On the surface of this target, a serine hydrolase from *Conchiformibius steedae*, the most distinctive feature is an arginine at the end of a helix, a long, positively charged side chain. Next to it the helix offers a small alanine and a leucine, and a nearby loop and strand carry acidic residues. A binder here has to satisfy a positive charge, cover a greasy patch and answer some negative charge, all at once.

The binder is a nanobody of 119 residues, which reaches its target mainly through three loops, CDR1, CDR2 and CDR3. Everything said here about binding was inferred from predicted structures; nothing was measured. Residues are numbered sequentially along each chain as shown.

Target sequence: MPMFDDGATLLLLDDAAQSQEWMRLWARAYPETWYGCVDAADGLARMQEACAKSHGDLAVVAQGGAAAAVVSWWNNADWRTQQRTKAVIVCAPDDYQHCLQTVRFSCRTAWVCRADHAEIWRSDAEAAGARVLIPAPADAPQARGQWHWGMQLLAEMLDYG

Starting binder sequence: EVQLLESGGGLVQPGGSLRLSCAASGRTSGISVMAWFRQAPGKERELVSEINRRGRTVYADSVKGRFTISRDNSKNTLYLQMNSLKPEDTAVYYCNAISLFRGTLEDYWGQGTLVTVSS

Predicted starting complex, target first:
Amino acid sequence: MPMFDDGATLLLLDDAAQSQEWMRLWARAYPETWYGCVDAADGLARMQEACAKSHGDLAVVAQGGAAAAVVSWWNNADWRTQQRTKAVIVCAPDDYQHCLQTVRFSCRTAWVCRADHAEIWRSDAEAAGARVLIPAPADAPQARGQWHWGMQLLAEMLDYG
Amino acid sequence: EVQLLESGGGLVQPGGSLRLSCAASGRTSGISVMAWFRQAPGKERELVSEINRRGRTVYADSVKGRFTISRDNSKNTLYLQMNSLKPEDTAVYYCNAISLFRGTLEDYWGQGTLVTVSS
């Protein structure tokens, strides 16, 4: 993983209600990570603290209920923090949330959805500046435990050259 | 294509010490983290300690101050020095390695070595 050897920090936000094995594996495997199980009540403050303790580029990956924390954090981030953030990947929660109606991402942002839920998110995600992605069932996070497709997506989003 | 071989387990009295070793062979250059896990009968496997290639270490709260993880990069060997052993440390200890290369994550486990702490 050449793109993560050189000082980018990967912020991994797991759903406090339903944490995922692949996020814990990523937290162990990538050289510079912050991992937290968050909910809507504490996610913003925890992300602000993690960003303050890190330097260099950021990449953010969140799943499920942590999506709202990422949106709240982006809306409260100063321009320098937004500039440091090179990629945002969110695995959409199963239930629709209104969090995207007030956000506009200025970095490459992927909203990863199940096929049967992509359309409930599509209008809001695209208006927020996110790209809706619908992996095949074999490539979905729950299908593999390691989510290899997601690792490739992250590498692609950071390897903009 | 990474093989892990643990050694150093055995029977020890409470308060005693053991040193576990895990020799890694095969394509070891991609290993990003090595770790010790343990599993007591009837319990879930739990992380004991890990060390990444940059030297970052993590310890379970139950072993902090008593256990020390280290690695010898020249021998591709992971160690766990276990001091002040308690009966609660009785478990099968597993070596774990994660290889991360070009977006591919591979997770390797050894067969385990038994540590018994009993009076």
């Amino acid at each position: 993983m050449p793109m993560f050897d050189d000082g980018a920090t990967l912020l991994l936000l797991d759903d406090a209600a339903q944490s995922q094995e692949w996020m814990r594996l990523w937290a162990r495997a990538y050289p510079e990570t912050w991992y937290g199980c968050v909910d809507a009540a504490d996610g913003l403050a925890r992300m602000q603290e993690a960003c303050a303790k890190s330097h260099g580029d950021l990449a953010v990956v969140a799943q499920g209920g942590a999506a709202a924390a990422v949106v709240s954090w982006w809306n409260n981030a100063d321009w320098r923090t937004q500039q440091r953030t090179k990629a945002v990947i969110v695995c959409a929660p199963d239930d629709y949330q209104h969090c995207l109606q007030t956000v506009r991402f200025s970095c490459r942002t992927a909203w990863v959805c199940r096929a049967d839920h992509a359309e409930i998110w599509r209008s809001d995600a695209e208006a927020a500046g996110a790209r809706v992605l619908i992996p095949a069932p074999a490539d979905a996070p729950q299908a593999r435990g390691q989510w290899h497709w997601g690792m490739q997506l992250l590498a692609e989003m950071l390897d903009y050259g | 294509e990474v093989q892990l071989l643990e050694s150093g387990g055995g029977l020890v009295q409470p308060g005693g010490s053991l040193r576990l070793s895990c020799a890694a062979s095969g394509r070891t250059s991609g290993i990003s983290v090595m770790a010790w896990f343990r599993q007591a009968p009837g319990k879930e496997r739990e992380l004991v300690s890990e060390i990444n290639r940059r030297g970052r270490t993590v310890y379970a709260d139950s072993v902090k101050g008593r256990f020390t993880i280290s690695r010898d990069n020249s021998k591709n060997t992971l160690y766990l020095q276990m001091n002040s052993l308690k009966p609660e440390d009785t478990a099968v200890y597993y070596c774990n390695a994660i290889s991360l290369f070009r977006g591919t994550l591979e997770d390797y486990w050894g067969q385990g070595t038994l540590v018994t702490v009993s009076s």

The distinctive arginine is the target's Arg28. In the starting model, binder Glu50 (CDR2) formed a salt bridge with it, Asn96 (CDR3) hydrogen-bonded to it, and Val33 (CDR1), Phe37 (framework) and Ile98 (CDR3) lay against it. Leu105 (CDR3) covered target Leu25, Ala29, Gln146 and Met151, while Arg54 (CDR2) paired with target Glu32. Each mutant below was built on the best design so far.

## Mutant 1: aspartate 107 to glutamate

In silico, aspartate 107 to glutamate should raise affinity for the target, by a clear margin. Position 107 lies in CDR3, and the aspartate there made only slight contact with target Gln146. In the model, the glutamate formed a salt bridge with Arg28, although it also came near the target's Glu21, a like charge. Elsewhere, binder Leu100 lost its packing against Met151. The likely reason for the gain is reach: glutamate carries the same charge as aspartate on a longer side chain. The mutation was carried forward.

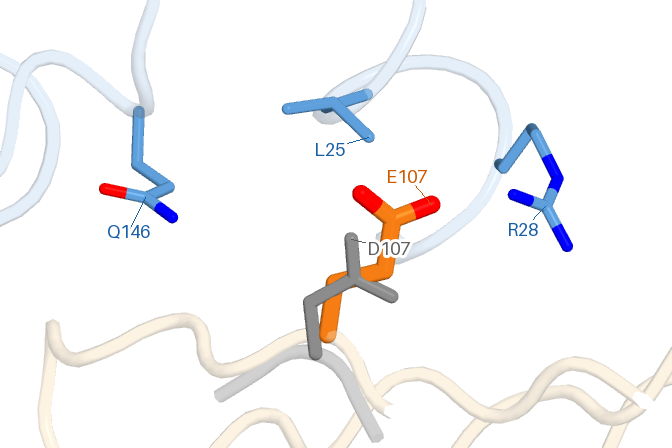
Aspartate 107 to glutamate, with target residues Leu25, Arg28 and Gln146; the old side chain is gray, the new one orange and the target's residues blue. These views use one predicted model apiece and draw its polar contacts as dashes; only those that persist from model to model count as bonds in the text.

## Mutant 2: leucine 105 to asparagine

Against the running best, leucine 105 to asparagine is predicted to leave the binder a much poorer binder. Leu105, in CDR3, packed against target Leu25, Ala29, Gln146 and Met151, a largely nonpolar surface. With asparagine in its place, the model no longer placed the binder with confidence, so there are no new contacts to compare. Asparagine is similar in size to leucine but polar, so the loss probably reflects a poor match with greasy surroundings. The best design so far kept its leucine.

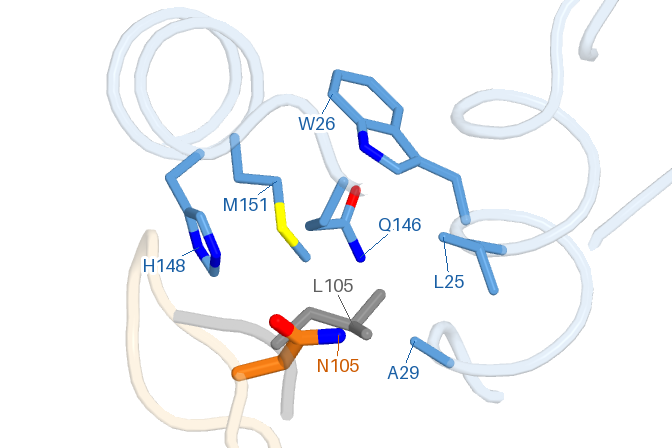
Leucine 105 to asparagine, with target residues Leu25, Trp26, Ala29, Gln146, His148 and Met151.

## Mutant 3: alanine 35 to leucine

The mutant with alanine 35 changed to leucine behaved, by prediction, as a severely compromised binder. Ala35 sits in CDR1 and only grazed target Arg28. The leucine mutant had no reliable predicted placement on the target. Such a small contact cannot by itself account for so large a fall. Leucine is much bulkier than alanine, and a plausible inference is that there was no room for it. Alanine stayed.

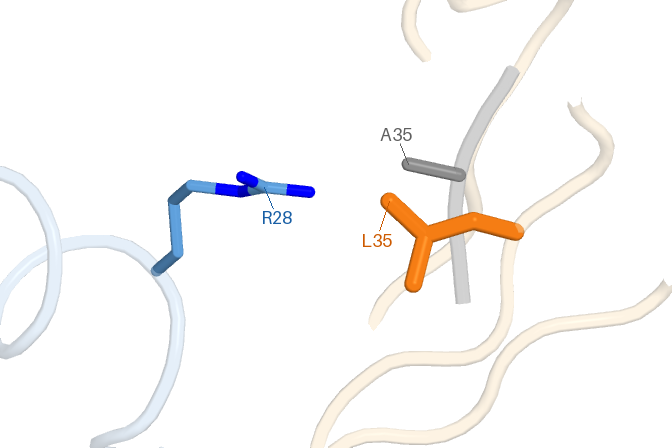
Alanine 35 to leucine, with target residue Arg28.

## Mutant 4: valine 33 to glycine and arginine 56 to lysine

Predicted affinity for the pair valine 33 to glycine and arginine 56 to lysine: a clear decline from the running best, though not a collapse. Val33 (CDR1) had packed against target Arg28, and glycine, with no side chain, made no lasting contact. Arg56 (CDR2) had lightly touched Ala27, Arg28, Tyr30 and Pro31, and lysine held none of them steadily. Binder Glu50 gained some packing against Arg28, evidently not enough to compensate. Lost contact at both positions fits the decline, but the two mutations were not tested apart. Neither was kept.

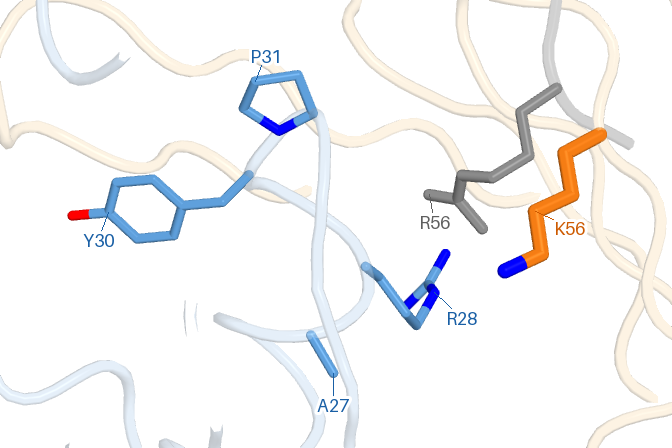
Arginine 56 to lysine, with target residues Ala27, Arg28, Tyr30 and Pro31.

## Mutant 5: leucine 105 to valine

The complex between the target and the leucine 105 to valine mutant is predicted to bind far less tightly than the running best. This is a gentler change than asparagine at the same CDR3 position, since valine is also nonpolar. Yet the confident placement against Leu25, Ala29, Gln146 and Met151 was lost again. Valine is shorter than leucine, so it may simply fill the patch less well. Together with the asparagine mutant, this suggests that the position needs leucine's size as well as its greasiness. Leu105 was retained.

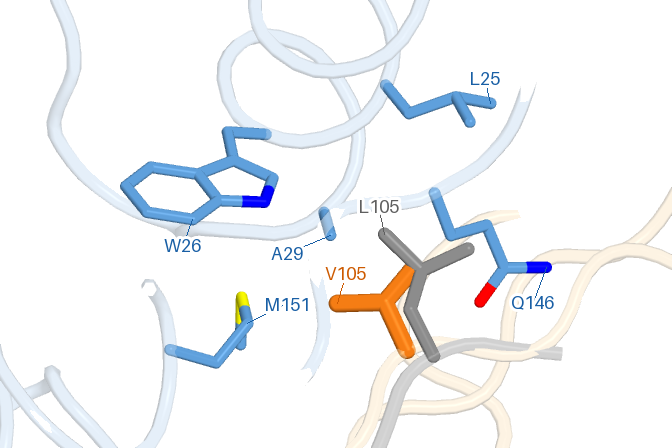
Leucine 105 to valine, with target residues Leu25, Trp26, Ala29, Gln146 and Met151.

## Mutant 6: glutamate 50 to alanine and threonine 104 to tyrosine

In silico, glutamate 50 to alanine with threonine 104 to tyrosine should lower affinity for the target greatly. Glu50, in CDR2, held a salt bridge with target Arg28, which alanine cannot make. Thr104, in CDR3, touched His148 and Met151 only lightly, and tyrosine is far larger. The model offered no dependable interface for the double mutant. Losing the charge opposite Arg28 is a reasonable suspect, but the bulky tyrosine may have contributed, and nothing here separates them. The best design so far was unchanged.

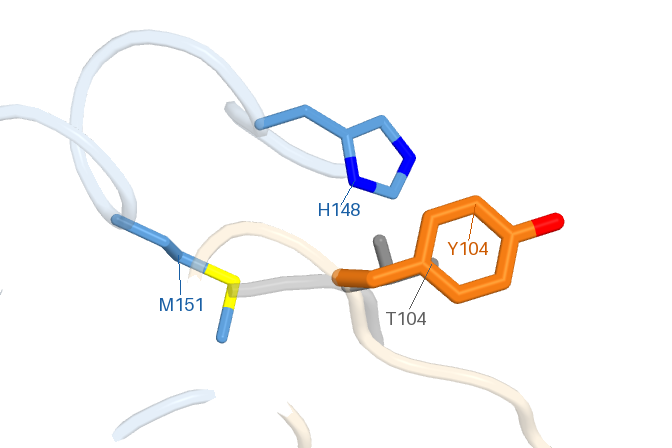
Threonine 104 to tyrosine, with target residues His148 and Met151.

## Mutant 7: valine 33 to isoleucine and glycine 103 to lysine

Against the running best, valine 33 to isoleucine with glycine 103 to lysine is predicted to leave the binder a much poorer binder. Val33 packed against target Arg28, and isoleucine is a close relative, only slightly larger. Gly103, in CDR3, lay close to His148, Met151 and Gln152 with no side chain of its own. Lysine puts a long, charged chain at that spot. The interface could no longer be predicted with confidence. Lysine is the more drastic change and so the likelier cause, though the pair leaves this unproven. Both original residues stayed.

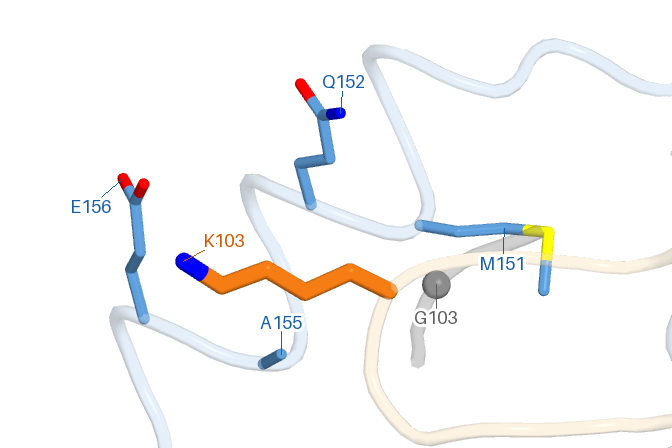
Glycine 103 to lysine, with target residues Met151, Gln152, Ala155 and Glu156.

## Mutant 8: alanine 35 to methionine and glutamate 107 to aspartate

The mutant combining alanine 35 to methionine with glutamate 107 to aspartate behaved, by prediction, as a severely compromised binder. The second mutation undid the first mutant's change, giving up the glutamate that had paired with target Arg28. That reversal alone would simply restore the starting design, which had a well-defined predicted interface. The further fall, to no trustworthy placement, therefore points to methionine 35. Like leucine at this CDR1 position, methionine is much larger than alanine, which again suggests a lack of space. Ala35 and Glu107 were kept.

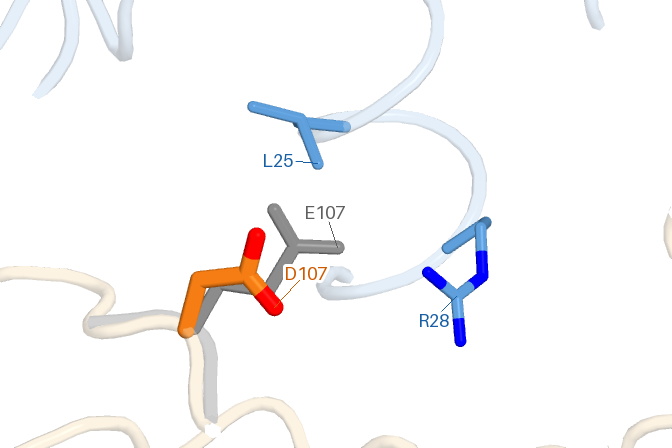
Glutamate 107 to aspartate, with the mutant laid onto the earlier design's pose and target residues Leu25 and Arg28.

## Mutant 9: serine 32 to phenylalanine

Predicted affinity for serine 32 to phenylalanine: a large decline from the running best. Ser32, in CDR1, used its side chain to hydrogen-bond to the backbone of target Ala29. Phenylalanine has no polar group with which to replace that bond, and it is much bulkier. The model found no convincing way to seat the mutant. Either the missing bond or the added size could be responsible. Serine remained in the best design so far.

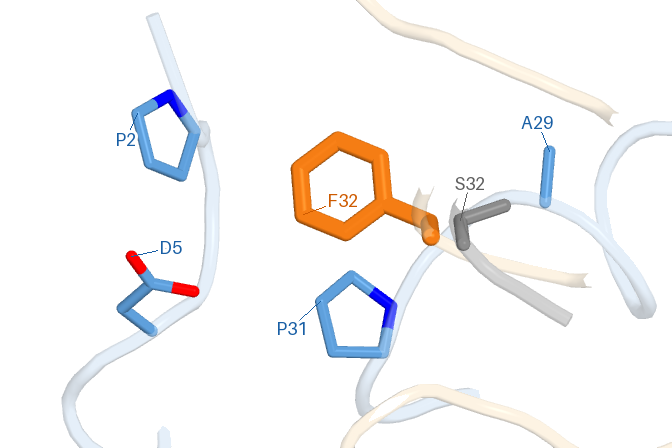
Serine 32 to phenylalanine, with target residues Pro2, Asp5, Ala29 and Pro31.

## Mutant 10: isoleucine 98 to threonine and leucine 105 to lysine

The complex between the target and the isoleucine 98 to threonine, leucine 105 to lysine mutant is predicted to bind far less tightly than the running best. Both positions are in CDR3. Ile98 packed against target Arg28 and Ala29, and Leu105 covered the patch around Leu25 and Met151. Threonine is smaller and more polar than isoleucine, and lysine brings a charge. No clear interface survived in the model. Lysine's charge on a greasy patch fits the earlier losses at 105, but threonine's share is unknown. The mutant was set aside.

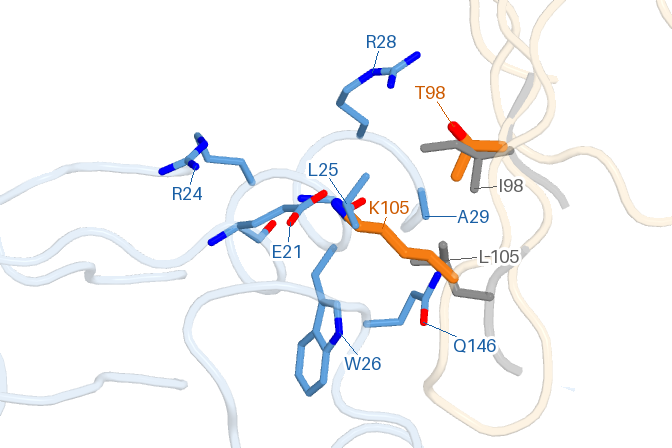
Leucine 105 to lysine and isoleucine 98 to threonine, with the mutant laid onto the earlier design's pose and target residues Glu21, Arg24, Leu25, Trp26, Arg28, Ala29 and Gln146.

## Mutant 11: valine 33 to aspartate and isoleucine 98 to arginine

In silico, valine 33 to aspartate with isoleucine 98 to arginine should lower affinity for the target greatly. Both original residues packed against target Arg28, and Ile98 also against Ala29. On charge alone, an aspartate near Arg28 might look attractive, whereas a binder arginine there would be repelled. The modelled interface did not hold together with confidence. Repulsion between arginines is the simplest explanation, but the aspartate cannot be cleared of blame. Val33 and Ile98 stayed.

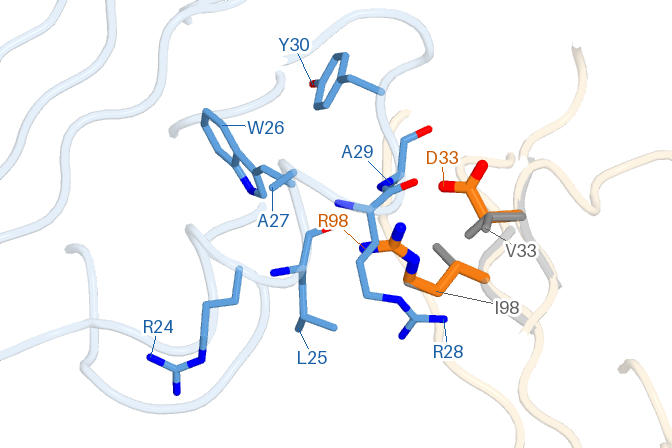
Isoleucine 98 to arginine and valine 33 to aspartate, with the mutant laid onto the earlier design's pose and target residues Arg24, Leu25, Trp26, Ala27, Arg28, Ala29 and Tyr30.

## Mutant 12: arginine 54 to leucine and leucine 105 to valine

Against the running best, arginine 54 to leucine with leucine 105 to valine is predicted to leave the binder a much poorer binder. Arg54, in CDR2, paired with target Glu32, hydrogen-bonded through its side chain to the backbone of Asp5, and packed against Asp5 and Pro31. Leucine could keep neither polar interaction. Even so, leucine 105 to valine had already brought a large predicted loss alone, and that is enough to account for this one. The cost of changing Arg54 stays open. The best design so far was not replaced.

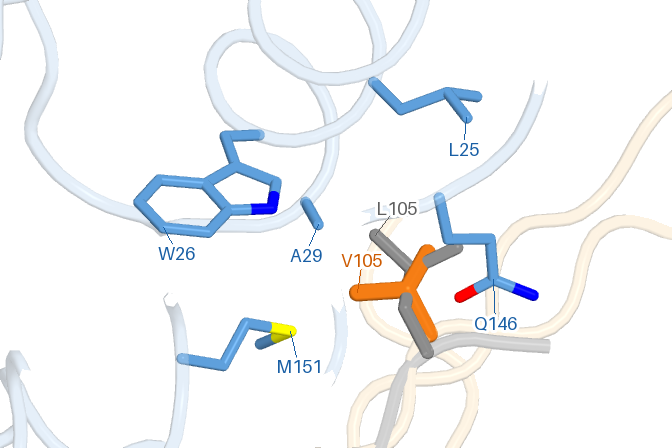
Leucine 105 to valine, with target residues Leu25, Trp26, Ala29, Gln146 and Met151.

## Mutant 13: glutamate 107 to leucine

The mutant with glutamate 107 changed to leucine behaved, by prediction, as a clearly improved binder. It gave up the salt bridge with target Arg28, but also the glutamate's awkward closeness to Glu21. Leucine 107 instead packed against Leu25 and Gln146. Elsewhere, binder Arg102 gained packing against Ala155, while Val33 lost its packing against Arg28 and Arg54 its packing against Pro31. The inference is that a nonpolar side chain beside Leu25 suits this spot better than a negative charge near both Arg28 and Glu21. Leucine 107 was carried forward.

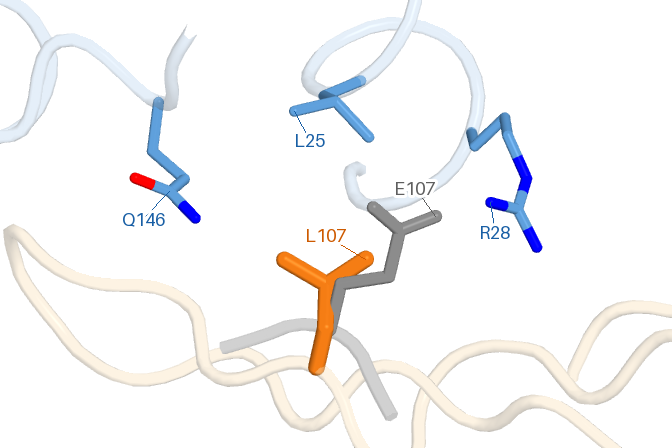
Glutamate 107 to leucine, with target residues Leu25, Arg28 and Gln146.

## Mutant 14: threonine 57 to isoleucine and threonine 104 to asparagine

Predicted affinity for threonine 57 to isoleucine with threonine 104 to asparagine: a clear improvement over the running best. The mutated positions explain little. Residue 57, in CDR2, had no lasting contact before or after, and residue 104 touched His148 and Met151 lightly in both cases. The visible change was at binder Arg53 (CDR2), which now packed against target Pro2 and Asp5 and formed a salt bridge with Asp5. Binder Leu100 lost its packing against Ala29. The new charge pairing may underlie the gain, but how the mutations led to it is unclear, and neither can be credited alone. Both were carried forward.

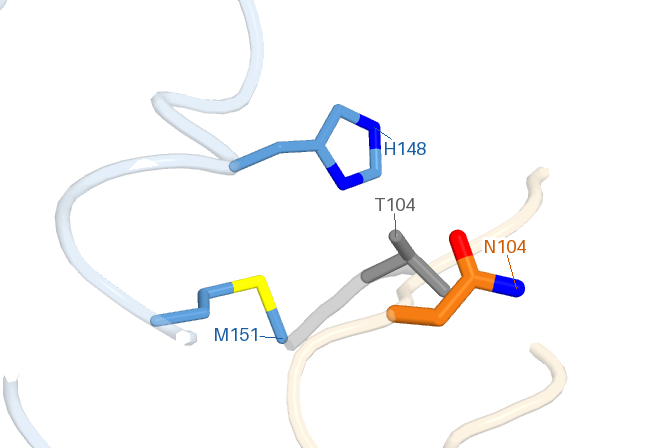
Threonine 104 to asparagine, with target residues His148 and Met151.

## Mutant 15: asparagine 52 to phenylalanine

The complex between the target and the asparagine 52 to phenylalanine mutant is predicted to bind far less tightly than the running best. Asn52, in CDR2, used its side chain to hydrogen-bond to the backbone of target Pro31. Phenylalanine is larger and cannot make that bond, and the predicted interface lost its definition. As with serine 32, a polar side chain serving the target's backbone gave way to a bulky aromatic one, and lost bonding or excess size could explain the result. Asparagine stayed.

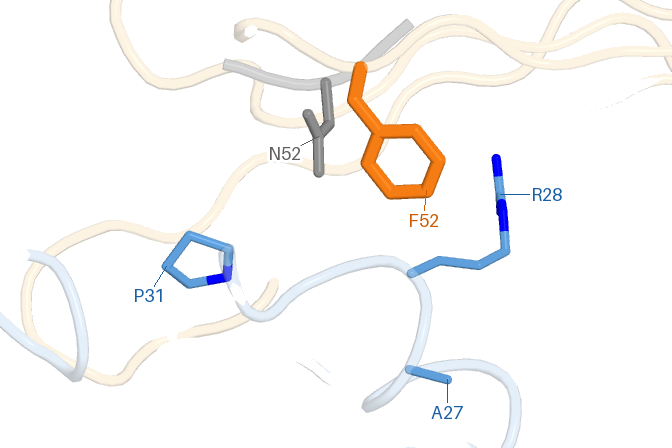
Asparagine 52 to phenylalanine, with target residues Ala27, Arg28 and Pro31.

## Mutant 16: arginine 54 to serine and leucine 100 to arginine

In silico, arginine 54 to serine with leucine 100 to arginine should lower affinity for the target greatly. Arg54 now formed salt bridges with both Asp5 and Glu32, hydrogen-bonded to the backbone of Asp5 and packed against Pro31. Serine is short and uncharged, so it cannot replace those salt bridges. Leu100, in CDR3, packed against Pro2 and Tyr30, where arginine brings a charge. No secure placement emerged. The lost charge pairing is a sensible suspect, but the two effects cannot be separated. Neither mutation was kept.

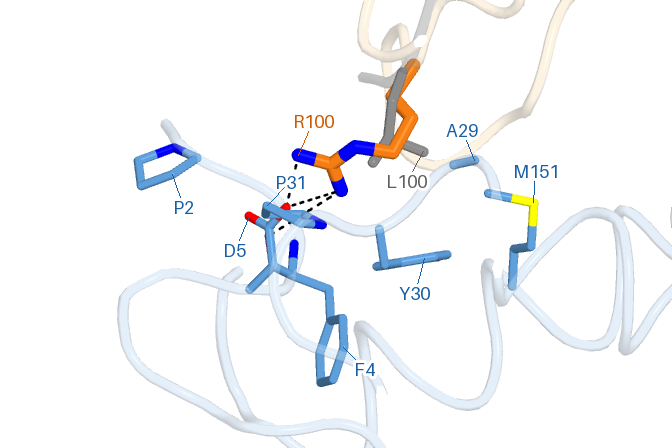
Leucine 100 to arginine, with target residues Pro2, Phe4, Asp5, Ala29, Tyr30, Pro31 and Met151.

## The overall best design

The best design overall was the fourteenth mutant, which carries leucine 107, isoleucine 57 and asparagine 104. It is predicted to bind far better than the starting design.

Final binder sequence: EVQLLESGGGLVQPGGSLRLSCAASGRTSGISVMAWFRQAPGKERELVSEINRRGRIVYADSVKGRFTISRDNSKNTLYLQMNSLKPEDTAVYYCNAISLFRGNLELYWGQGTLVTVSS

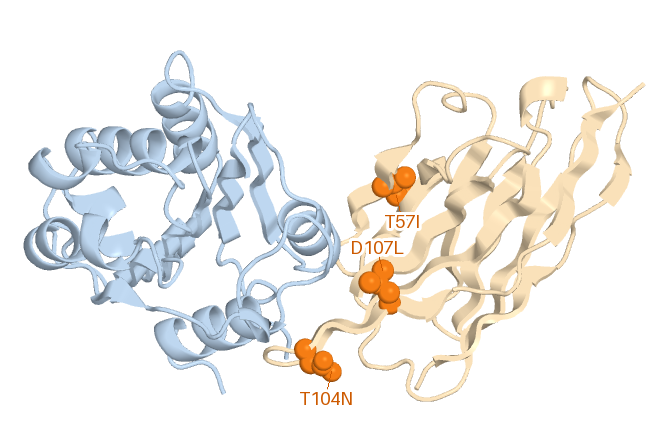
The whole final complex, with the target in pale blue, the binder in pale orange and the side chains that differ from the start as orange spheres.

## What this target wants from a binder

The predictions favor a nonpolar CDR3 surface against the target's helix. Position 105 is the clearest case: leucine covers Leu25, Ala29, Gln146 and Met151, and valine or asparagine alone brought a large predicted loss. Position 107 favored leucine over glutamate, and glutamate over aspartate. Ile98 and Leu100 also pack in the final model, but their replacements were tested only in pairs, so their importance is likely rather than shown.

Around that surface, the predictions favor polar and charged side chains matched to their partners. Ser32 and Asn52 reach the target's backbone at Ala29 and Pro31, and phenylalanine at either is best avoided. Glu50 opposite Arg28, and Arg53 and Arg54 facing Asp5 and Glu32, make sense by charge, though no mutant isolated any of them.

Space matters too. Position 35 favors alanine over leucine or methionine. Gly103 is probably best left without a side chain, and tyrosine at 104 looks risky, but both cautions rest on paired mutations. Isoleucine 57 and asparagine 104 are worth keeping together, since their benefit was predicted only as a pair.